# Editing a minibinder against a TetR-type protein

The starting design is a 65-residue minibinder that lays two helices across a mostly helical face of its target, an HTH tetR-type domain-containing protein from Betaproteobacteria.

Target sequence: MKQPLPPTPVPARRRPQQSRARQTSLALQHAFVRLLPERGFDALTIREIVDVAGTGLGSFYEYFANKDDLARVSVHLRSKTLLEAMRGAVAAQTGQPLAQVVRAILLALASAHASHPLEWGAHYALERQVSDPSAYARMYERFVEEWAAALARASDGFAAGPQLEEAARTCHTIAYGLFAHAHIRAYAGSTMADTQAIARQAELALLGYLAQLQAP

Starting binder: MRLEEASDGFLYVYDELTDKYYPAGIPADKPDAESLEDAFYAILGENLTPESSEALYKLMKKYLK

Folding the sequences together gives this model.
Amino acid sequence: MKQPLPPTPVPARRRPQQSRARQTSLALQHAFVRLLPERGFDALTIREIVDVAGTGLGSFYEYFANKDDLARVSVHLRSKTLLEAMRGAVAAQTGQPLAQVVRAILLALASAHASHPLEWGAHYALERQVSDPSAYARMYERFVEEWAAALARASDGFAAGPQLEEAARTCHTIAYGLFAHAHIRAYAGSTMADTQAIARQAELALLGYLAQLQAP
Amino acid sequence: MRLEEASDGFLYVYDELTDKYYPAGIPADKPDAESLEDAFYAILGENLTPESSEALYKLMKKYLK
């Protein structure tokens, strides 16, 4: 059964103008991301977050119901930055050979991680702590779709179908695993991940896999 | 909370607990799961009470697989 038509519309705001609430929410997120590597999620306090954000102690709860919600938004936004870096690389590589497409994606991912490697280690650790399995799976599938588009558009790539789907999923799974675990291990050991070395290992793994998959 | 189309042709999240509308920024004739999820996470950082936050997670489960 369809629901009744909605009531007379409120005055239309297709999107709100830049609001103080939105600006304060972003400041809290920036503070959270900066503090997270040093403090870890469990030890990081709301007072520390608001102090760095330049907001009052009581203001946190005016924007987020709890620290977990802030963390989940942070994980989502940070994962999107990798997705957008990948999309940019894929858009630039239409019709290029498969090896060049794969290399371009991996270099874009490496570049995105290299700017703040400790924050990425903390991000991946946080993701494992606060992301529910459905949210993780939905973001995972966004990356798989981008890999599929990339592999389909390469001049020597894959035709639509189950092999393309399998290849895309495996490429994302391998690339994610190599970047995420290298950053978590470095974070746990108070060291810096070598994003260029990660990209080189990922390239070897993916091109080897794809070559075997395409072999007669 | 529920997802509603307004007369401007766009989707809004209506929170009946607070009687507030949050624009999703998505045309009602072109909703996709990625855009809906991004909108829901943007709304999650928009001054929600604990009860409204929980209602938003339930809405996410309804529309996002």
């Amino acid at each position: 059964m369809k629901q009744p038509l909605p009531p007379t519309p409120v005055p239309a705001r297709r999107r709100p103008q830049q609001s103080r609430a939105r600006q304060t929410s972003l400041a809290l997120q920036h503070a959270f991301v900066r503090l997270l590597p040093e403090r870890g999620f469990d030890a990081l306090t709301i007072r520390e977050i608001v102090d760095v954000a330049g907001t009052g102690l009581g203001s946190f709860y005016e924007y987020f119901a709890n620290k977990d919600d802030l963390a989940r938004v942070s994980v989502h936004l940070r994962s999107k930055t990798l997705l957008e870096a990948m999309r940019g690389a894929v858009a630039a590589q239409t019709g290029q050979p498969l090896a060049q497409v794969v290399r371009a994606i991996l270099l874009a991912l490496a570049s995105a991680h290299a700017s703040h490697p400790l924050e990425w280690g903390a991000h991946y650790a946080l993701e494992r702590q606060v992301s529910d399995p459905s949210a993780y799976a939905r973001m995972y599938e966004r990356f798989v779709e981008e890999w599929a588009a990339a592999l389909a558009r390469a001049s020597d790539g894959f035709a639509a179908g189950p092999q393309l789907e399998e290849a895309a999923r495996t490429c994302h799974t391998i690339a994610y695993g190599l970047f995420a675990h290298a950053h978590i291990r470095a974070y746990a050991g108070s060291t810096m991940a070598d994003t260029q070395a990660i990209a080189r290992q990922a390239e070897l793994a993916l091109l080897g896999y794809l070559a075997q998959l395409q072999a007669p | 909370m529920r997802l509603e189309e307004a007369s401007d042709g766009f989707l809004y999240v209506y929170d009946e607990l607070t009687d507030k509308y949050y624009p999703a920024g998505i045309p009602a004739d072109k909703p996709d799961a990625e855009s809906l999820e991004d909108a829901f996470y943007a709304i999650l950082g928009e001054n929600l009470t604990p009860e409204s936050s929980e209602a938003l997670y339930k809405l996410m489960k309804k529309y996002l697989k």

On the binder's first helix, E34, E37 and D38 pair with a basic patch made of target K80, R87, R138 and R142, while binder Y41 rests on target R72, V73 and H76. A connecting loop passes target E62 and Y63, and the second helix offers S53 and Y57 as hydrogen-bond partners to target D69. All structures and binding changes here are computed, with no lab measurement behind them.

Each candidate is made by editing the parent, meaning the best binder so far.

## The first helix

The first candidate is E37Y. The glutamate lies against target H76 and R138 and forms salt bridges with target R138 and R142. The edit is predicted to weaken binding greatly, and the binder cannot be placed reliably. A neutral ring probably cannot stand in for a carboxylate shared by two arginines.

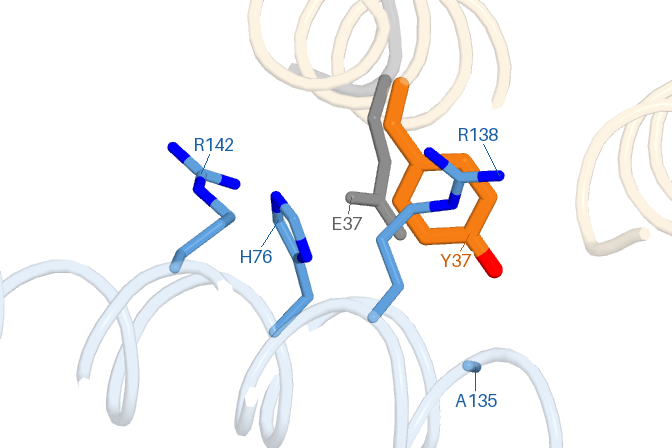
E37Y near target H76, R138 and R142, with the old side chain in gray, the new one in orange and target residues in blue. Here and below, any dashes link polar atoms that lie close in one sampled model; some don't hold up in repeat predictions, and the text doesn't count them.

Next is G45Q, at the end of the same helix, where the glycine backbone hydrogen-bonds to target S25. This is computed to be favorable, and the candidate becomes the parent. Glutamine hydrogen-bonds to target S25 and Q29 and nestles against target F64 and V73. It seems to fill space that glycine leaves empty, outweighing the loss of two contacts elsewhere: binder L44 against target D69, and a hydrogen bond from binder Y57 to target R72.

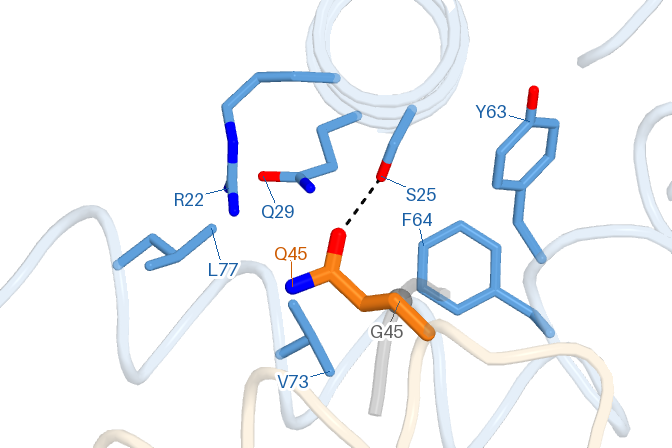
G45Q with target S25, Q29, F64 and V73.

## The strands and the second helix

Y12L changes a tyrosine on the binder's second strand that rests on P9, in the target's N-terminal tail. Predicted binding weakens sharply. The leucine touches target P7 instead, and binder Y21 picks up a contact with target T8. Aromatic rings stack well on proline, and these new contacts apparently do not replace that pairing.

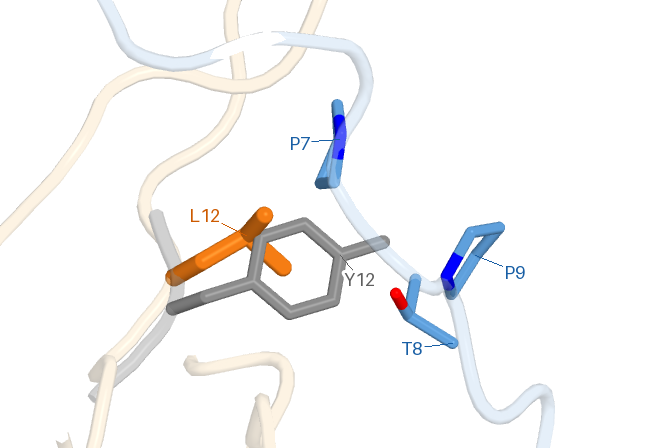
Y12L beside target P7, T8 and P9.

D32T+P50Q+Y57F spans a loop and the second helix. Binder D32 has no stable partner on the target, P50 grazes target A65, and Y57 lies against target D69 and R72 while hydrogen-bonding to the aspartate. The combination is computed to be unfavorable. T32 still has no partner, Q50 only brushes target A65 and N66, and F57 keeps target R72 but loses D69. Binder E34 also loses a backbone hydrogen bond to target R142. The missing hydroxyl is a suspect, though three simultaneous edits cannot settle that.

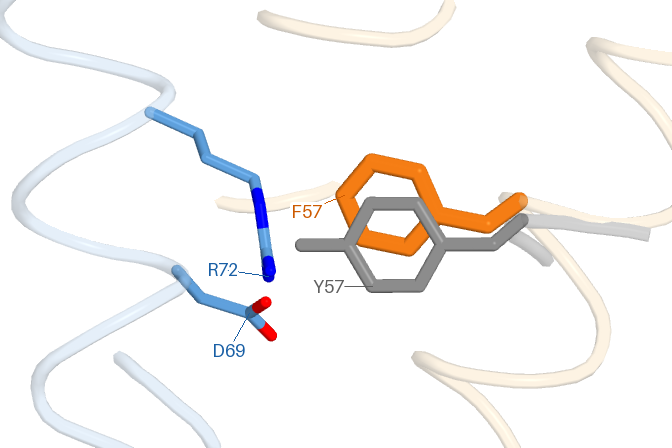
The Y57F edit of this combination, with target D69 and R72.

Y57F alone removes just the hydroxyl that bonds to target D69. It is predicted to weaken binding severely, leaving no dependable pose. That suggests the hydrogen bond helps anchor the second helix. The contacts do not explain why the loss is milder with D32T and P50Q present.

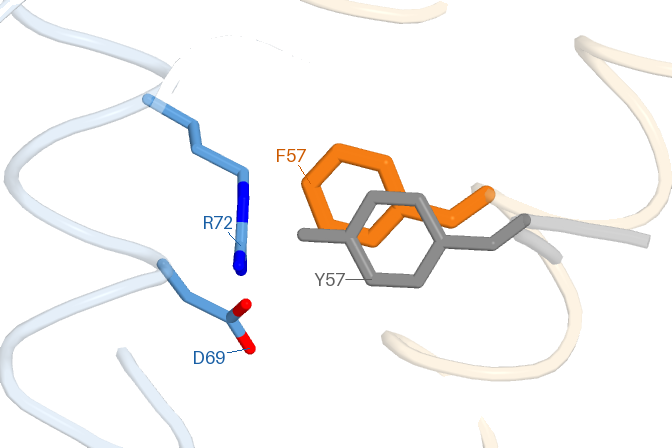
Y57F on its own, with target D69 and R72.

## The loops and the center of the interface

In S7V+N47Y+S53Y, three small polar residues are replaced. Binder S7 hydrogen-bonds to target P6 and T8, N47 leans on target E62, and S53 hydrogen-bonds to target D69. The result is computed to be highly unfavorable, and the binder's placement is uncertain. Lost serine hydrogen bonds or crowding by the two rings could be responsible.

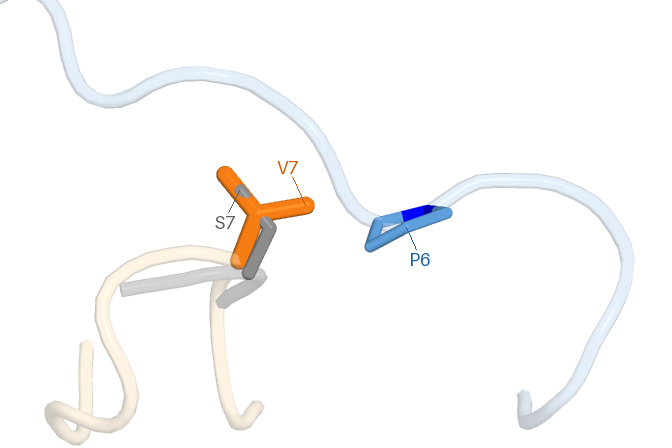
S7V near target P6, with the parent binder overlaid on the new pose.

Y41W+Q45S+Y57R alters the binder's ring on target R72, V73 and H76, its glutamine bonded to target S25 and Q29, and its tyrosine bonded to target D69. These edits are predicted to weaken binding greatly, and no trustworthy complex emerges. Tryptophan may be too bulky, serine too short, or arginine unwelcome beside target R72, but the effects cannot be separated.

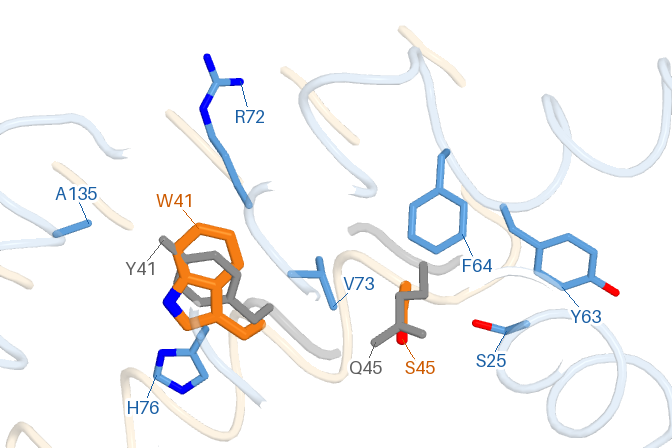
Q45S and Y41W with target S25, F64, R72, V73 and H76.

Y41H puts a smaller, more polar ring where tyrosine covers target R72, V73 and H76. It is computed to be strongly unfavorable, with a pose too uncertain to interpret. Histidine probably covers the valine and the arginine's aliphatic stem less well.

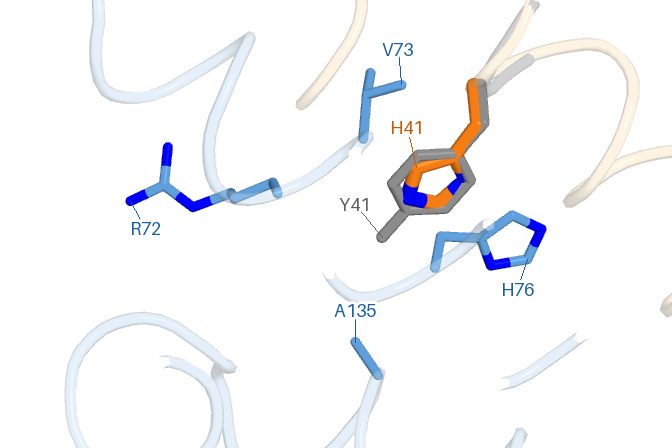
Y41H facing target R72, V73 and H76.

## The target's N-terminal tail

S7Y replaces the loop serine that pairs backbone to backbone with target P6 and hydrogen-bonds to target T8. Binding is predicted to weaken. Tyrosine lies along target P6, T8 and P9, but the hydrogen bonds are gone, and the added packing seems a poor trade for them.

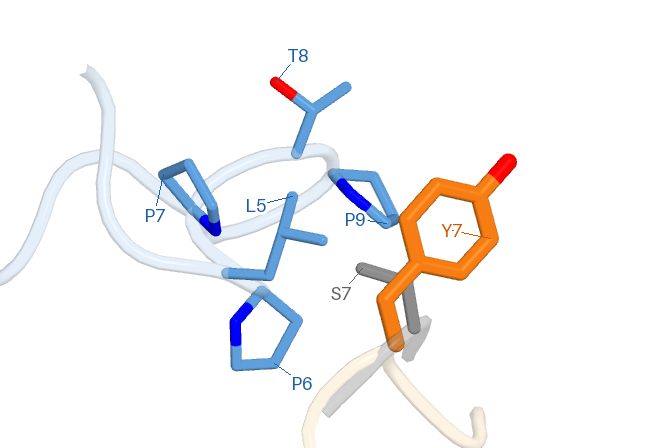
S7Y alongside target P6, T8 and P9.

Y12W enlarges the ring that sits on target P9. Predicted binding is essentially unchanged, so the parent stays. Tryptophan keeps target P9 and reaches target P11, while binder Y57 regains its hydrogen bond to target R72. Taken with Y12L, this suggests that an aromatic face matters here and extra size adds little.

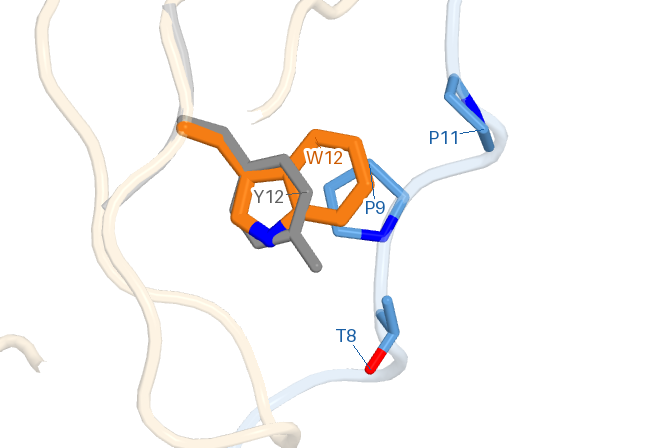
Y12W with target T8, P9 and P11.

## The rim and the basic patch

D8H+E46Y+K65Y changes three loop positions. Binder D8 sits against target T8, E46 skims target E62 and Y63, and K65 just reaches target S134 and R138. Together the edits are computed to be very unfavorable, and the complex has no reliable arrangement. Three new rings may crowd the rim, although the parent's modest contacts do not explain so large a loss.

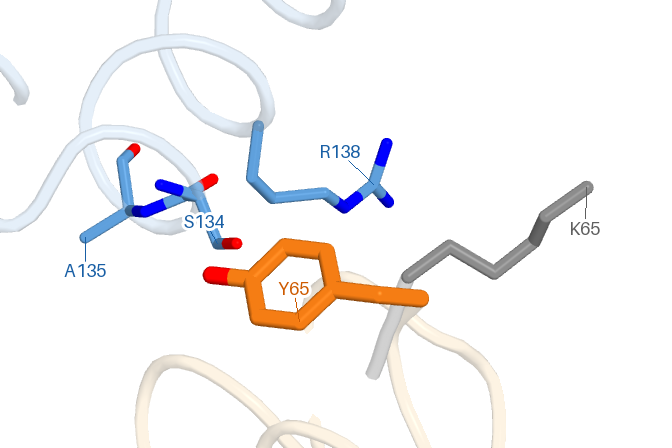
K65Y near target S134, A135 and R138.

E37K reverses the charge of the glutamate that bridges target R138 and R142. It is predicted to weaken binding drastically, with no credible placement of the binder. The likely cause is that two salt bridges give way to repulsion.

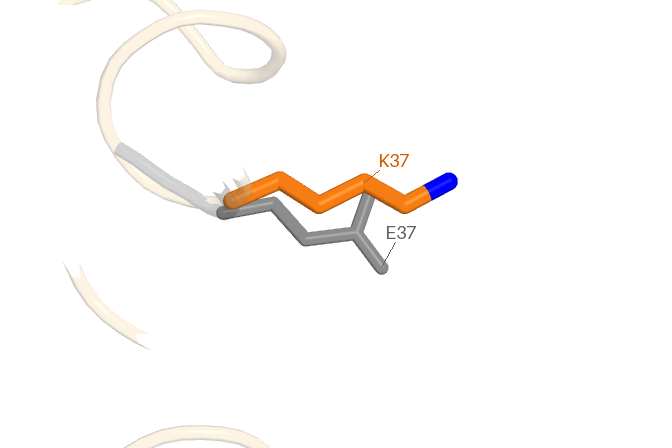
E37K, with the parent binder overlaid on the new pose.

## The loop between the helices

In A33D+E46M+P50Q, binder A33 starts with no lasting target contact, E46 lightly touches target E62 and Y63, and P50 grazes target A65. The set is predicted to strengthen binding, and all three edits join G45Q in the parent. M46 and its neighbor N47 now form backbone-to-backbone hydrogen bonds with target Y63, Q50 hydrogen-bonds to target N66, and D33 makes no steady contact. A better-seated loop is a plausible reason, perhaps helped by removing a negative charge near target E62, but no single edit can take the credit.

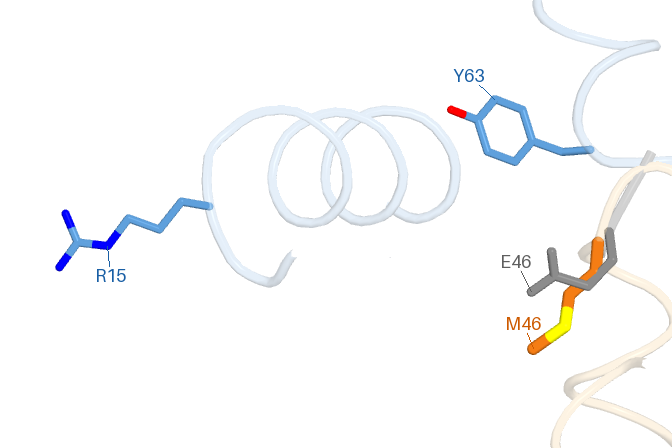
E46M with target R15 and Y63.

E5K+P31A+N47K follows. Binder E5 brushes target P6, P31 has no regular partner, and N47 rests on target E62 while bonding to the backbone of target Y63. This candidate is computed to be favorable and becomes the parent. K47 keeps both contacts and adds a salt bridge to target E62, whereas K5 and A31 gain nothing. The new charge pair is the most visible explanation, though N47K is never tested alone.

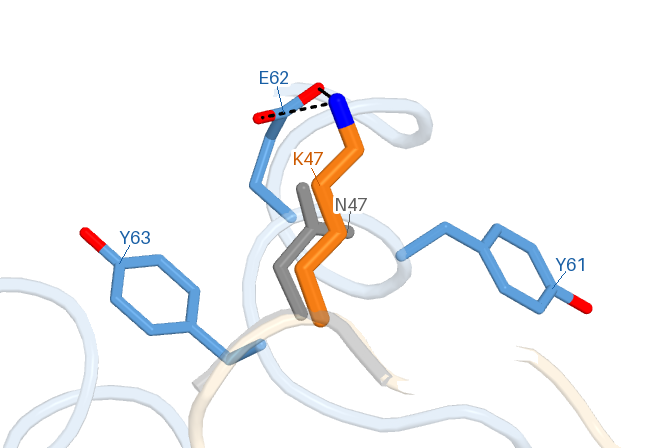
N47K beside target Y61, E62 and Y63.

## The helical face around target H76

E37W puts an indole in place of the glutamate that lies on target H76 and pairs with target R138 and R142. The edit is computed to be strongly unfavorable. Tryptophan still touches target H76 and R138, but the salt bridges vanish and the binder sits differently. With tyrosine and lysine also faring badly, negative charge appears to be what this position needs.

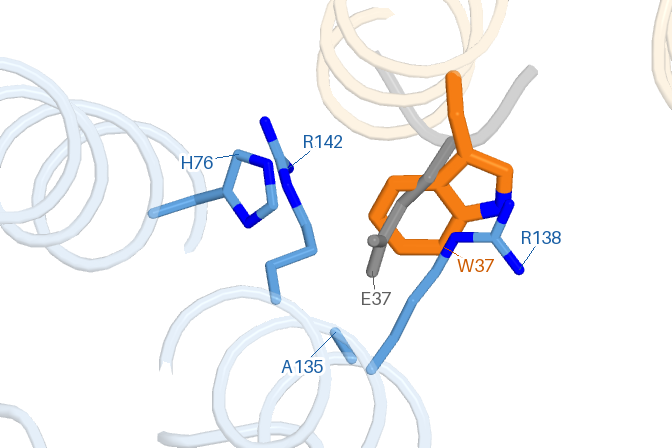
E37W with target H76, R138 and R142.

Y21I+Y41L+Y57Q replaces three binder tyrosines: the first on target P6, the second on target R72, V73 and H76, and the third on target D69 and R72. Predicted binding weakens greatly, and no pose can be trusted. Losing three aromatic surfaces probably strips away too much packing, though the share of each is unknown.

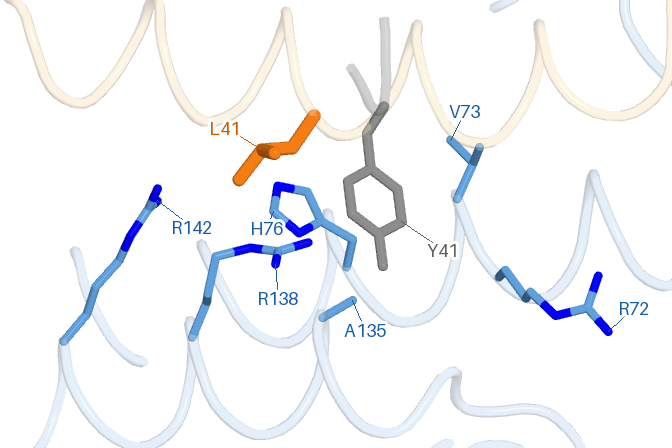
Y41L near target R72, V73 and H76.

## What the target wants

The best design is G45Q+A33D+E46M+P50Q+E5K+P31A+N47K, which is predicted to bind far more strongly than the start and has a confidently modelled interface.

Final binder: MRLEKASDGFLYVYDELTDKYYPAGIPADKADDESLEDAFYAILQMKLTQESSEALYKLMKKYLK

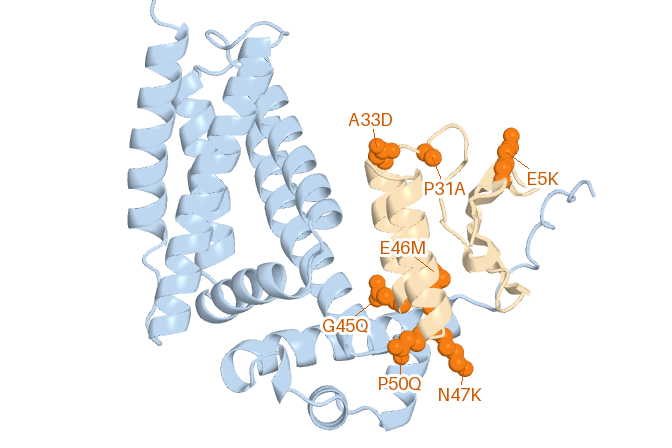
The final complex, with the target in pale blue, the binder in pale orange and side chains that differ from the start as orange spheres.

The predictions favor a binder that meets the target's basic patch with acids, namely E37 along with E34 and D38, though the latter two are supported only by their contacts. They favor tyrosine at binder position 41, covering target R72, V73 and H76, and at position 57, where its hydroxyl joins binder S53 in bonding to target D69. Glutamine at binder position 45 adds both hydrogen bonds and packing.

At the edges, the preferred binder has a loop whose backbone pairs with target Y63, probably helped by a lysine at position 47 facing target E62. It holds the target's proline-rich tail with a hydrogen-bonding serine at position 7 and a tyrosine or tryptophan at position 12.

The predictions argue against neutralizing or reversing binder E37, removing the hydroxyl of Y57, shrinking Y12 or Y41, and loading the contact loops with aromatic rings.